The target is a bacterial DinB-like domain-containing protein.

Target sequence: MAKRAILLAERIEEGSRTLATFAESLTDAEWQTFVPGEERTVGVLVHHVASVYPLELDLALRIAEGQPIAGVSWAEVDHMNAQHARDHAEAGKPETLALLRQNSKMAADRVREFTDAELDTAARVSLDADAPLTAQFIIEDHALRHSFHHLALIRAVLQK

Starting nanobody sequence: QVQLVESGGGMVQPGGSLRLSCAASGFTFSQYAMAWVRRAPGKGPEWVSTILSFLGLTYYADSVKGRFTISRDNAKNTLYLQMNSLKPEDTALYYCARIDQRARFFRGGDFDYWGQGTQVTVSS

The predicted pose of the binder on its target:
Amino acid sequence: MAKRAILLAERIEEGSRTLATFAESLTDAEWQTFVPGEERTVGVLVHHVASVYPLELDLALRIAEGQPIAGVSWAEVDHMNAQHARDHAEAGKPETLALLRQNSKMAADRVREFTDAELDTAARVSLDADAPLTAQFIIEDHALRHSFHHLALIRAVLQK
Amino acid sequence: QVQLVESGGGMVQPGGSLRLSCAASGFTFSQYAMAWVRRAPGKGPEWVSTILSFLGLTYYADSVKGRFTISRDNAKNTLYLQMNSLKPEDTALYYCARIDQRARFFRGGDFDYWGQGTQVTVSS
């Protein structure tokens, strides 16, 4: 396994572990708190982070193959997120944390198998104005950063 | 229990069309990439097409590109293969397959569950 891939995976594990530890400590009331600007509860946001790890790694692998992310719009992403929120509005904390731990572990293990050449491969991404972005950038901006991003929003809302 | 059930196979003349369906159950369909694989008489499995779970991004074997279209309906837990301009060499048993979330690549391999298959026969 390449050193870059190992260090990326460890940063994903740091983020998921931090989010899981924080979320485990939340009360039921805190879990159900609405997050302004996200149009979702704390619980739905944690579930969202947990559920998208496989999707984000699939995108990174597609980029690593040199295949573009074409014909995709933010409207389509927003639609998927809205559907997820409706489908999991009542997701409980224990099953959400189990999913978070399982999917983040699988994502980290998948990242460990990337070679330096795969990490350096770029393809155009329609969501980002057709910019040529590397597989490593996609891993960092999505699977890695996503847990940190939502944790920061949740801490701000809950003043913790 | 993961179940994948294919349907829509049959006999068709060269140049004809068929639409295959695969009903999925026992797992969260929207979280898995899915594939079609075929097995022609006397041959081993041949990967045909893959569709990712995210935003429906697709892959095709060169032999079917431009003639076949893979699609999915996550609300109905169903995978589809629209086959147009069929040729005798497309005659095969067609399998729906789930791609393992530990997949290293999407162009064959790394399938963890398979259906029973549906037969497609292209002859005059």

All the structures and binding effects we discuss are computed, and none is measured.

We begin with F106Y in the binder's CDR3, where phenylalanine rests against target D58 and L61. The mutant is predicted to destabilize the complex severely. No reliable binding pose emerges, so we can only infer that the site has little tolerance for an added hydroxyl.

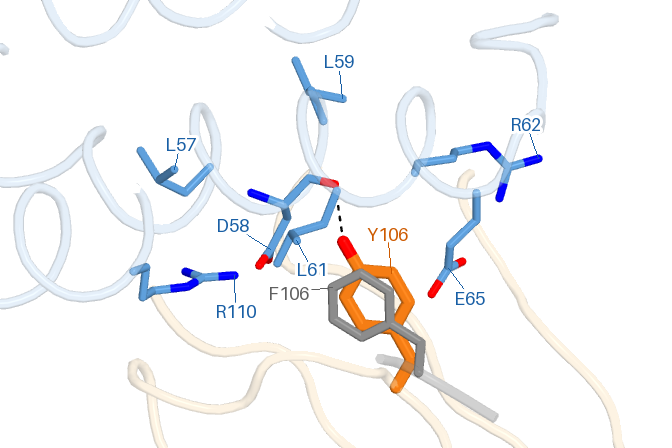
F106Y near target D58, L61 and E65, with the old side chain gray, the new one orange and target residues blue. Dashes in these pictures mark polar contacts in a single prediction; some don't hold up in repeat predictions, and the text doesn't count them.

Next is L52H+Y59R+F106K. In CDR2, L52 touches target D58, while Y59 lies against target R62 and E65 and hydrogen-bonds to the latter; F106 sits as before. This mutant comes out far behind in the prediction. Its placement is uncertain, and although positive charges might seem suited to these acidic neighbors, losing hydrophobic packing may cost more.

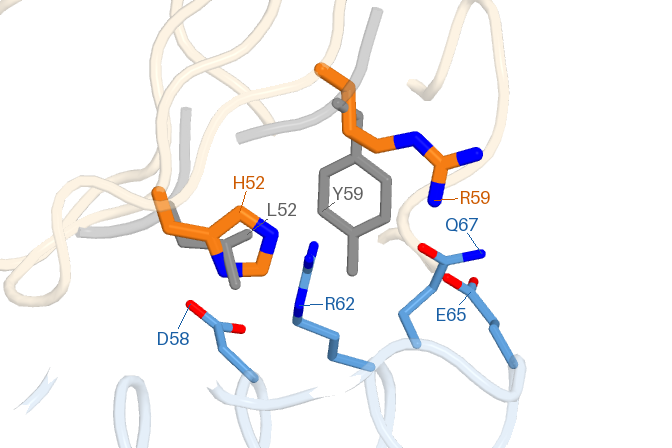
Y59R and L52H with target D58, R62, E65 and Q67.

A103D changes a CDR3 alanine that only grazes target L61 and R110. The calculation strongly disfavors it. There is no dependable pose, but a lightly touching residue may still lack the room or water exposure a carboxylate needs.

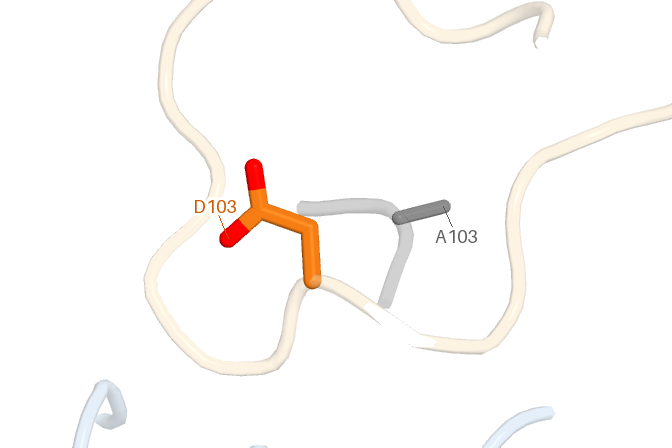
A103D, overlaid on the incumbent's pose.

S53A removes a hydroxyl from CDR2, where serine just brushes target L55 and D58. It is predicted to stabilize the complex and becomes the incumbent. A53 now packs against target L55, while binder F54 gains target L127 and binder L55 gains target E76. Plausibly, the less polar side chain lets the loop settle onto a largely hydrophobic surface.

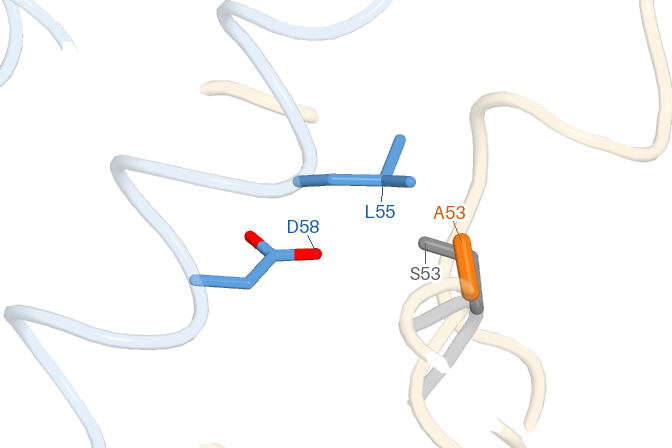
S53A beside target L55 and D58.

Carrying A53 forward, we turn to Q101Y. This CDR3 glutamine contacts target P54 and M106, and its backbone hydrogen-bonds to target R110. The prediction puts the mutant far behind the incumbent. With no trustworthy pose, we can only suspect that a rigid ring fits poorly where the flexible glutamine lay.

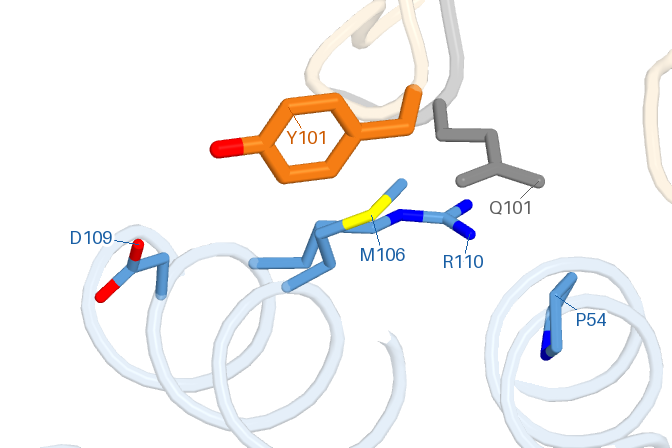
Q101Y with target P54, M106, D109 and R110.

Q31L+Y59E+F106H spans all three loops. Q31 in CDR1 hydrogen-bonds to target N103, Y59 engages target R62 and E65, and F106 meets target D58 and L61. The combination is heavily disfavored by the calculation and cannot be placed reliably. The new glutamate might repel target E65, though we cannot apportion the blame.

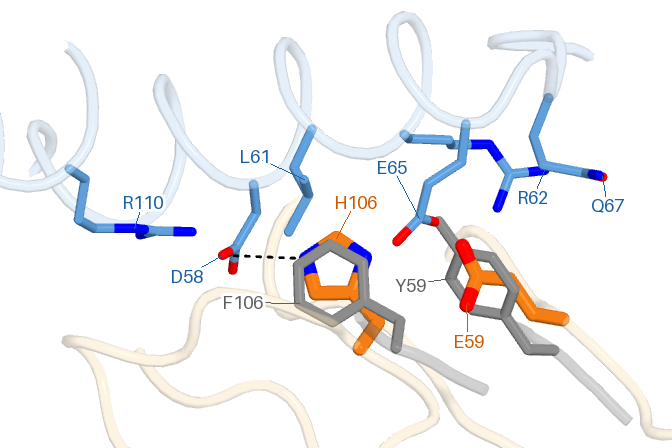
F106H and Y59E among target D58, L61, R62 and E65.

Now consider T58Y, at a CDR2 position that hydrogen-bonds to target R62 through its backbone. A large destabilization is predicted. No clear pose results, and the old contact does not explain why, since tyrosine has the same backbone. Perhaps the branched threonine supports the local conformation.

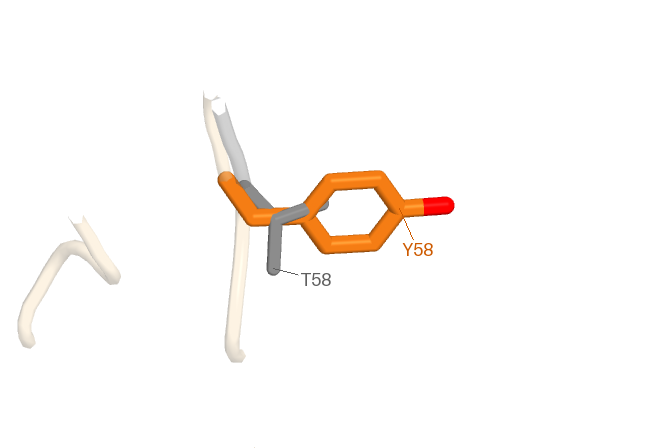
The T58Y mutation in the binder's CDR2.

In A53S+Q101L+R104P, the alanine against target L55 reverts, and the glutamine at target P54, M106 and R110 changes. So does CDR3's R104, which leans on target E113, hydrogen-bonds to its backbone and forms a salt bridge with target E118. This mutant falls far behind in the prediction, without a convincing pose. Proline cannot reproduce arginine's polar interactions and may bend the loop, but its effect is not isolated.

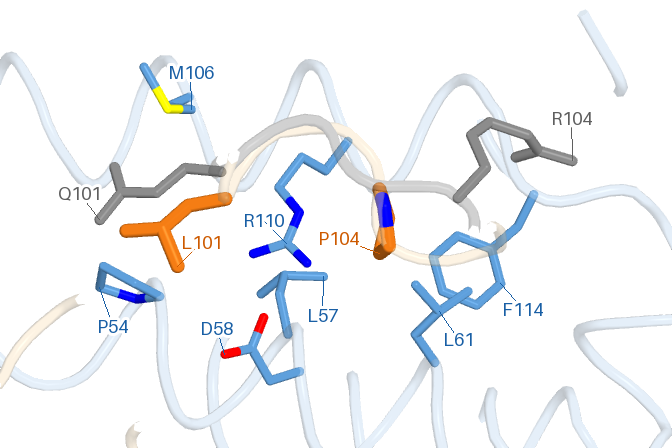
R104P and Q101L overlaid on the incumbent's pose, with target P54, M106, R110 and F114.

F54V+Q101Y+A103V alters the CDR2 ring that touches target L55, L59, M80 and L127, along with Q101 by target P54 and M106 and A103 near target L61 and R110. The calculation disfavors it sharply. The binding geometry is unresolved, and because Q101Y alone does similar damage, we learn little about either valine.

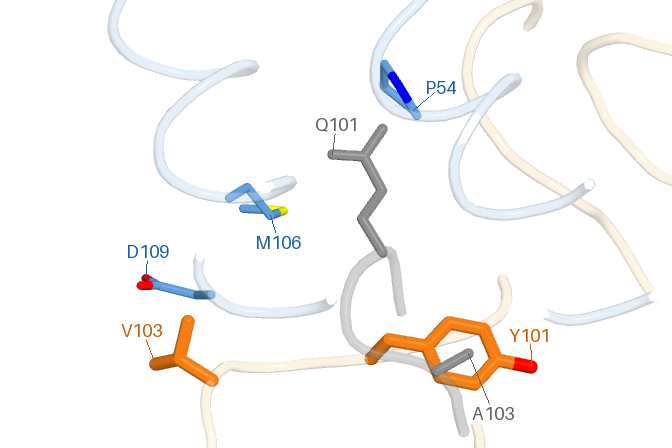
Q101Y and A103V overlaid on the incumbent's pose, near target P54, M106 and D109.

L52Y enlarges a CDR2 leucine that, in the incumbent, only skims target D58 and R62. It is predicted to destabilize the complex greatly. No firm pose is found; possibly the space beside this leucine is too small for a ring.

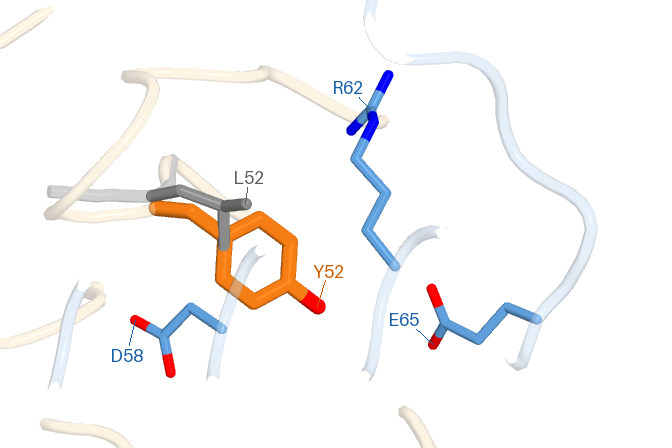
L52Y overlaid on the incumbent's pose, beside target D58, R62 and E65.

A103E returns us to the alanine at the edge of target L61 and R110. It comes out far behind in the prediction. Like aspartate, glutamate yields no credible pose, suggesting that added size or negative charge is unwelcome here despite the nearby arginine.

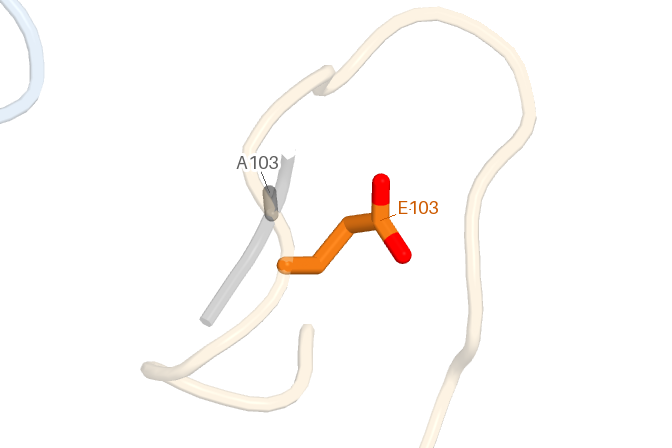
The A103E mutation in the binder's CDR3.

F54W+R102L+F106I changes the ring on the target's L55, L59, M80 and L127 patch, the CDR3 arginine against target M106, and the ring on target D58 and L61. The mutant is strongly disfavored by the calculation. Its pose is undetermined, but all the replacements are hydrophobic, which suggests that shape matters as well as greasiness.

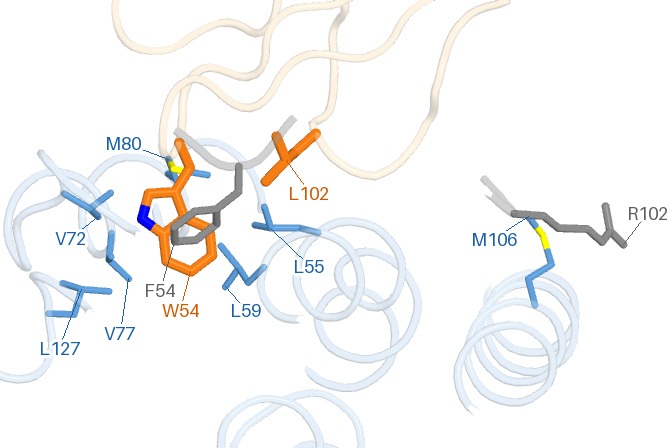
F54W and R102L with target L55, L59, M80, M106 and L127.

F106H now appears alone, replacing the phenylalanine on target D58 and L61. The predicted result is a much less stable complex. Yet H106 keeps those contacts, reaches target R62 and E65, and hydrogen-bonds to E65 through both side chain and backbone, while binder Y59 gains target Q67. The contacts do not account for the loss. As with tyrosine, stripping water from a more polar ring may cost more than it returns.

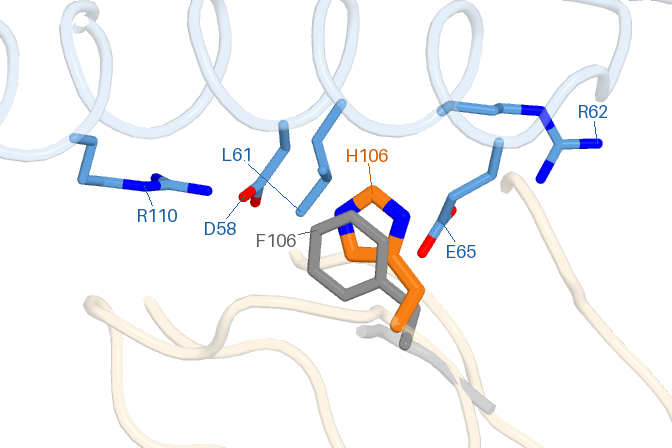
F106H among target D58, L61, R62 and E65.

F105S replaces a CDR3 ring that makes only glancing contact with target L61 and E65. The calculation favors it, making this the incumbent, with A53 retained. Serine touches the same residues just as lightly, and binder Q101 loses target M106, so the contacts offer no explanation. Removing a poorly buried hydrophobic group may simply suit the loop.

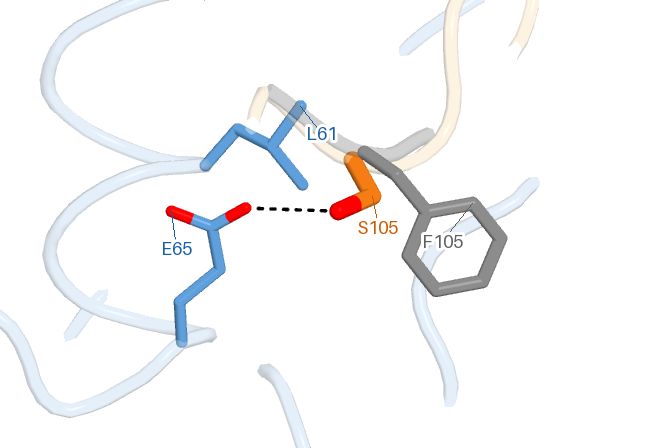
F105S beside target L61 and E65.

On that background comes S30E+L57F+R104P. S30 in CDR1 hardly reaches target L55, binder L57 in CDR2 rests on target R62, and R104 holds target E113 and E118. The mutant trails far behind in the prediction, with no settled pose. Losing the arginine is again a suspect, although either companion mutation could contribute.

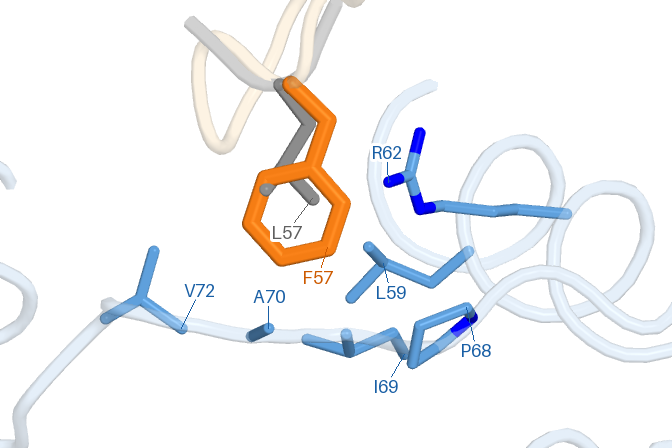
L57F overlaid on the incumbent's pose, near target L59, R62, I69 and V72.

R102T shortens an arginine that now both packs against target M106 and forms a salt bridge with target D109. It is predicted to destabilize the complex badly. Threonine makes no persistent target contact; binder Q101 trades target P54 for M106, and binder Y59 gains target Q67. A short, branched side chain probably cannot reach this helix.

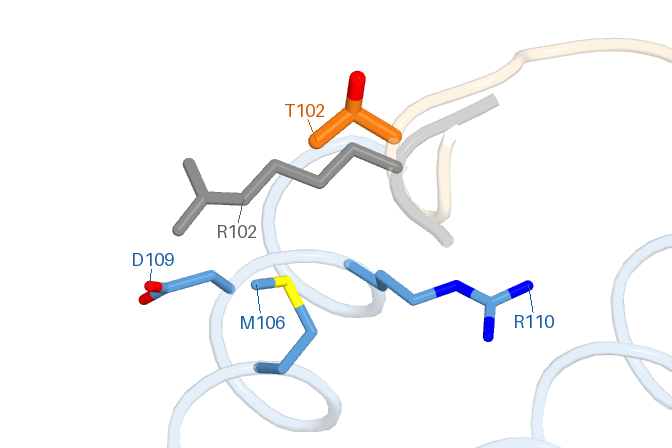
R102T with target M106, D109 and R110.

Then we have F54Y+L55F+R102M. Binder F54 currently touches target L55, L59, V77, M80 and L127; its CDR2 neighbor L55 touches target V72, E76 and M80; and R102 meets target M106 and D109. This mutant comes out ahead in the prediction and becomes the incumbent.

Y54 keeps only target L55, while F55 spreads across target L55, L59, V72, V77 and M80. M102 lies along target D109 and R110 without a salt bridge. Elsewhere, binder A53 loses target L55, Y59 gains target Q67, and Q101 exchanges target P54 for M106. F55 seems to take over the hydrophobic patch, and methionine may supply the reach that threonine lacks, but no single mutation can claim the gain.

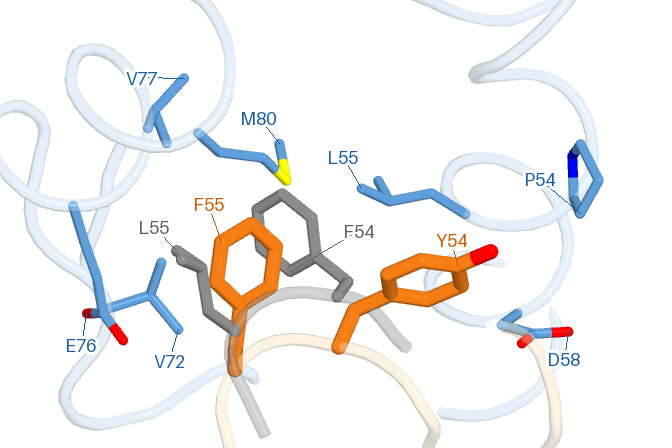
L55F and F54Y with target L55, V72, E76, V77 and M80.

The best design overall is therefore S53A+F54Y+L55F+R102M+F105S, which comes out far ahead of the start in the prediction and has a confidently modeled interface.

Final nanobody sequence: QVQLVESGGGMVQPGGSLRLSCAASGFTFSQYAMAWVRRAPGKGPEWVSTILAYFGLTYYADSVKGRFTISRDNAKNTLYLQMNSLKPEDTALYYCARIDQMARSFRGGDFDYWGQGTQVTVSS

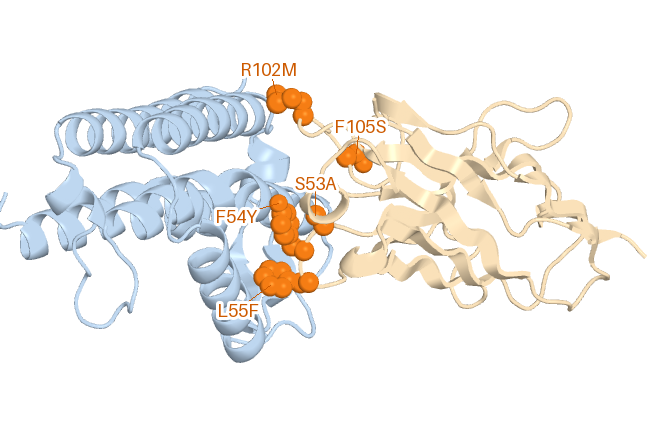
The whole final complex, with the target pale blue, the binder pale orange and side chains that differ from the start as orange spheres.

So what does this target want? In CDR2, the predictions favor a small alanine at 53 and aromatic cover for the target's L55, L59, V72, V77 and M80 patch, best supplied here by F55 beside Y54. Binder L57, the T58 backbone and Y59 hold the region around target R62, with Y59 also hydrogen-bonding to target E65.

In CDR3, they favor glutamine at 101 and a long, flexible side chain at 102 against the target helix bearing M106, D109 and R110. The best design keeps arginine at 104 for target E113 and E118, and phenylalanine at 106 for target D58 and L61. Serine is preferred to phenylalanine at 105, and in the final model it hydrogen-bonds to target E65.

The predictions argue against acids at binder position 103, tyrosine at 52, 58 or 101, threonine at 102, and more polar rings at 106, even one that adds hydrogen bonds.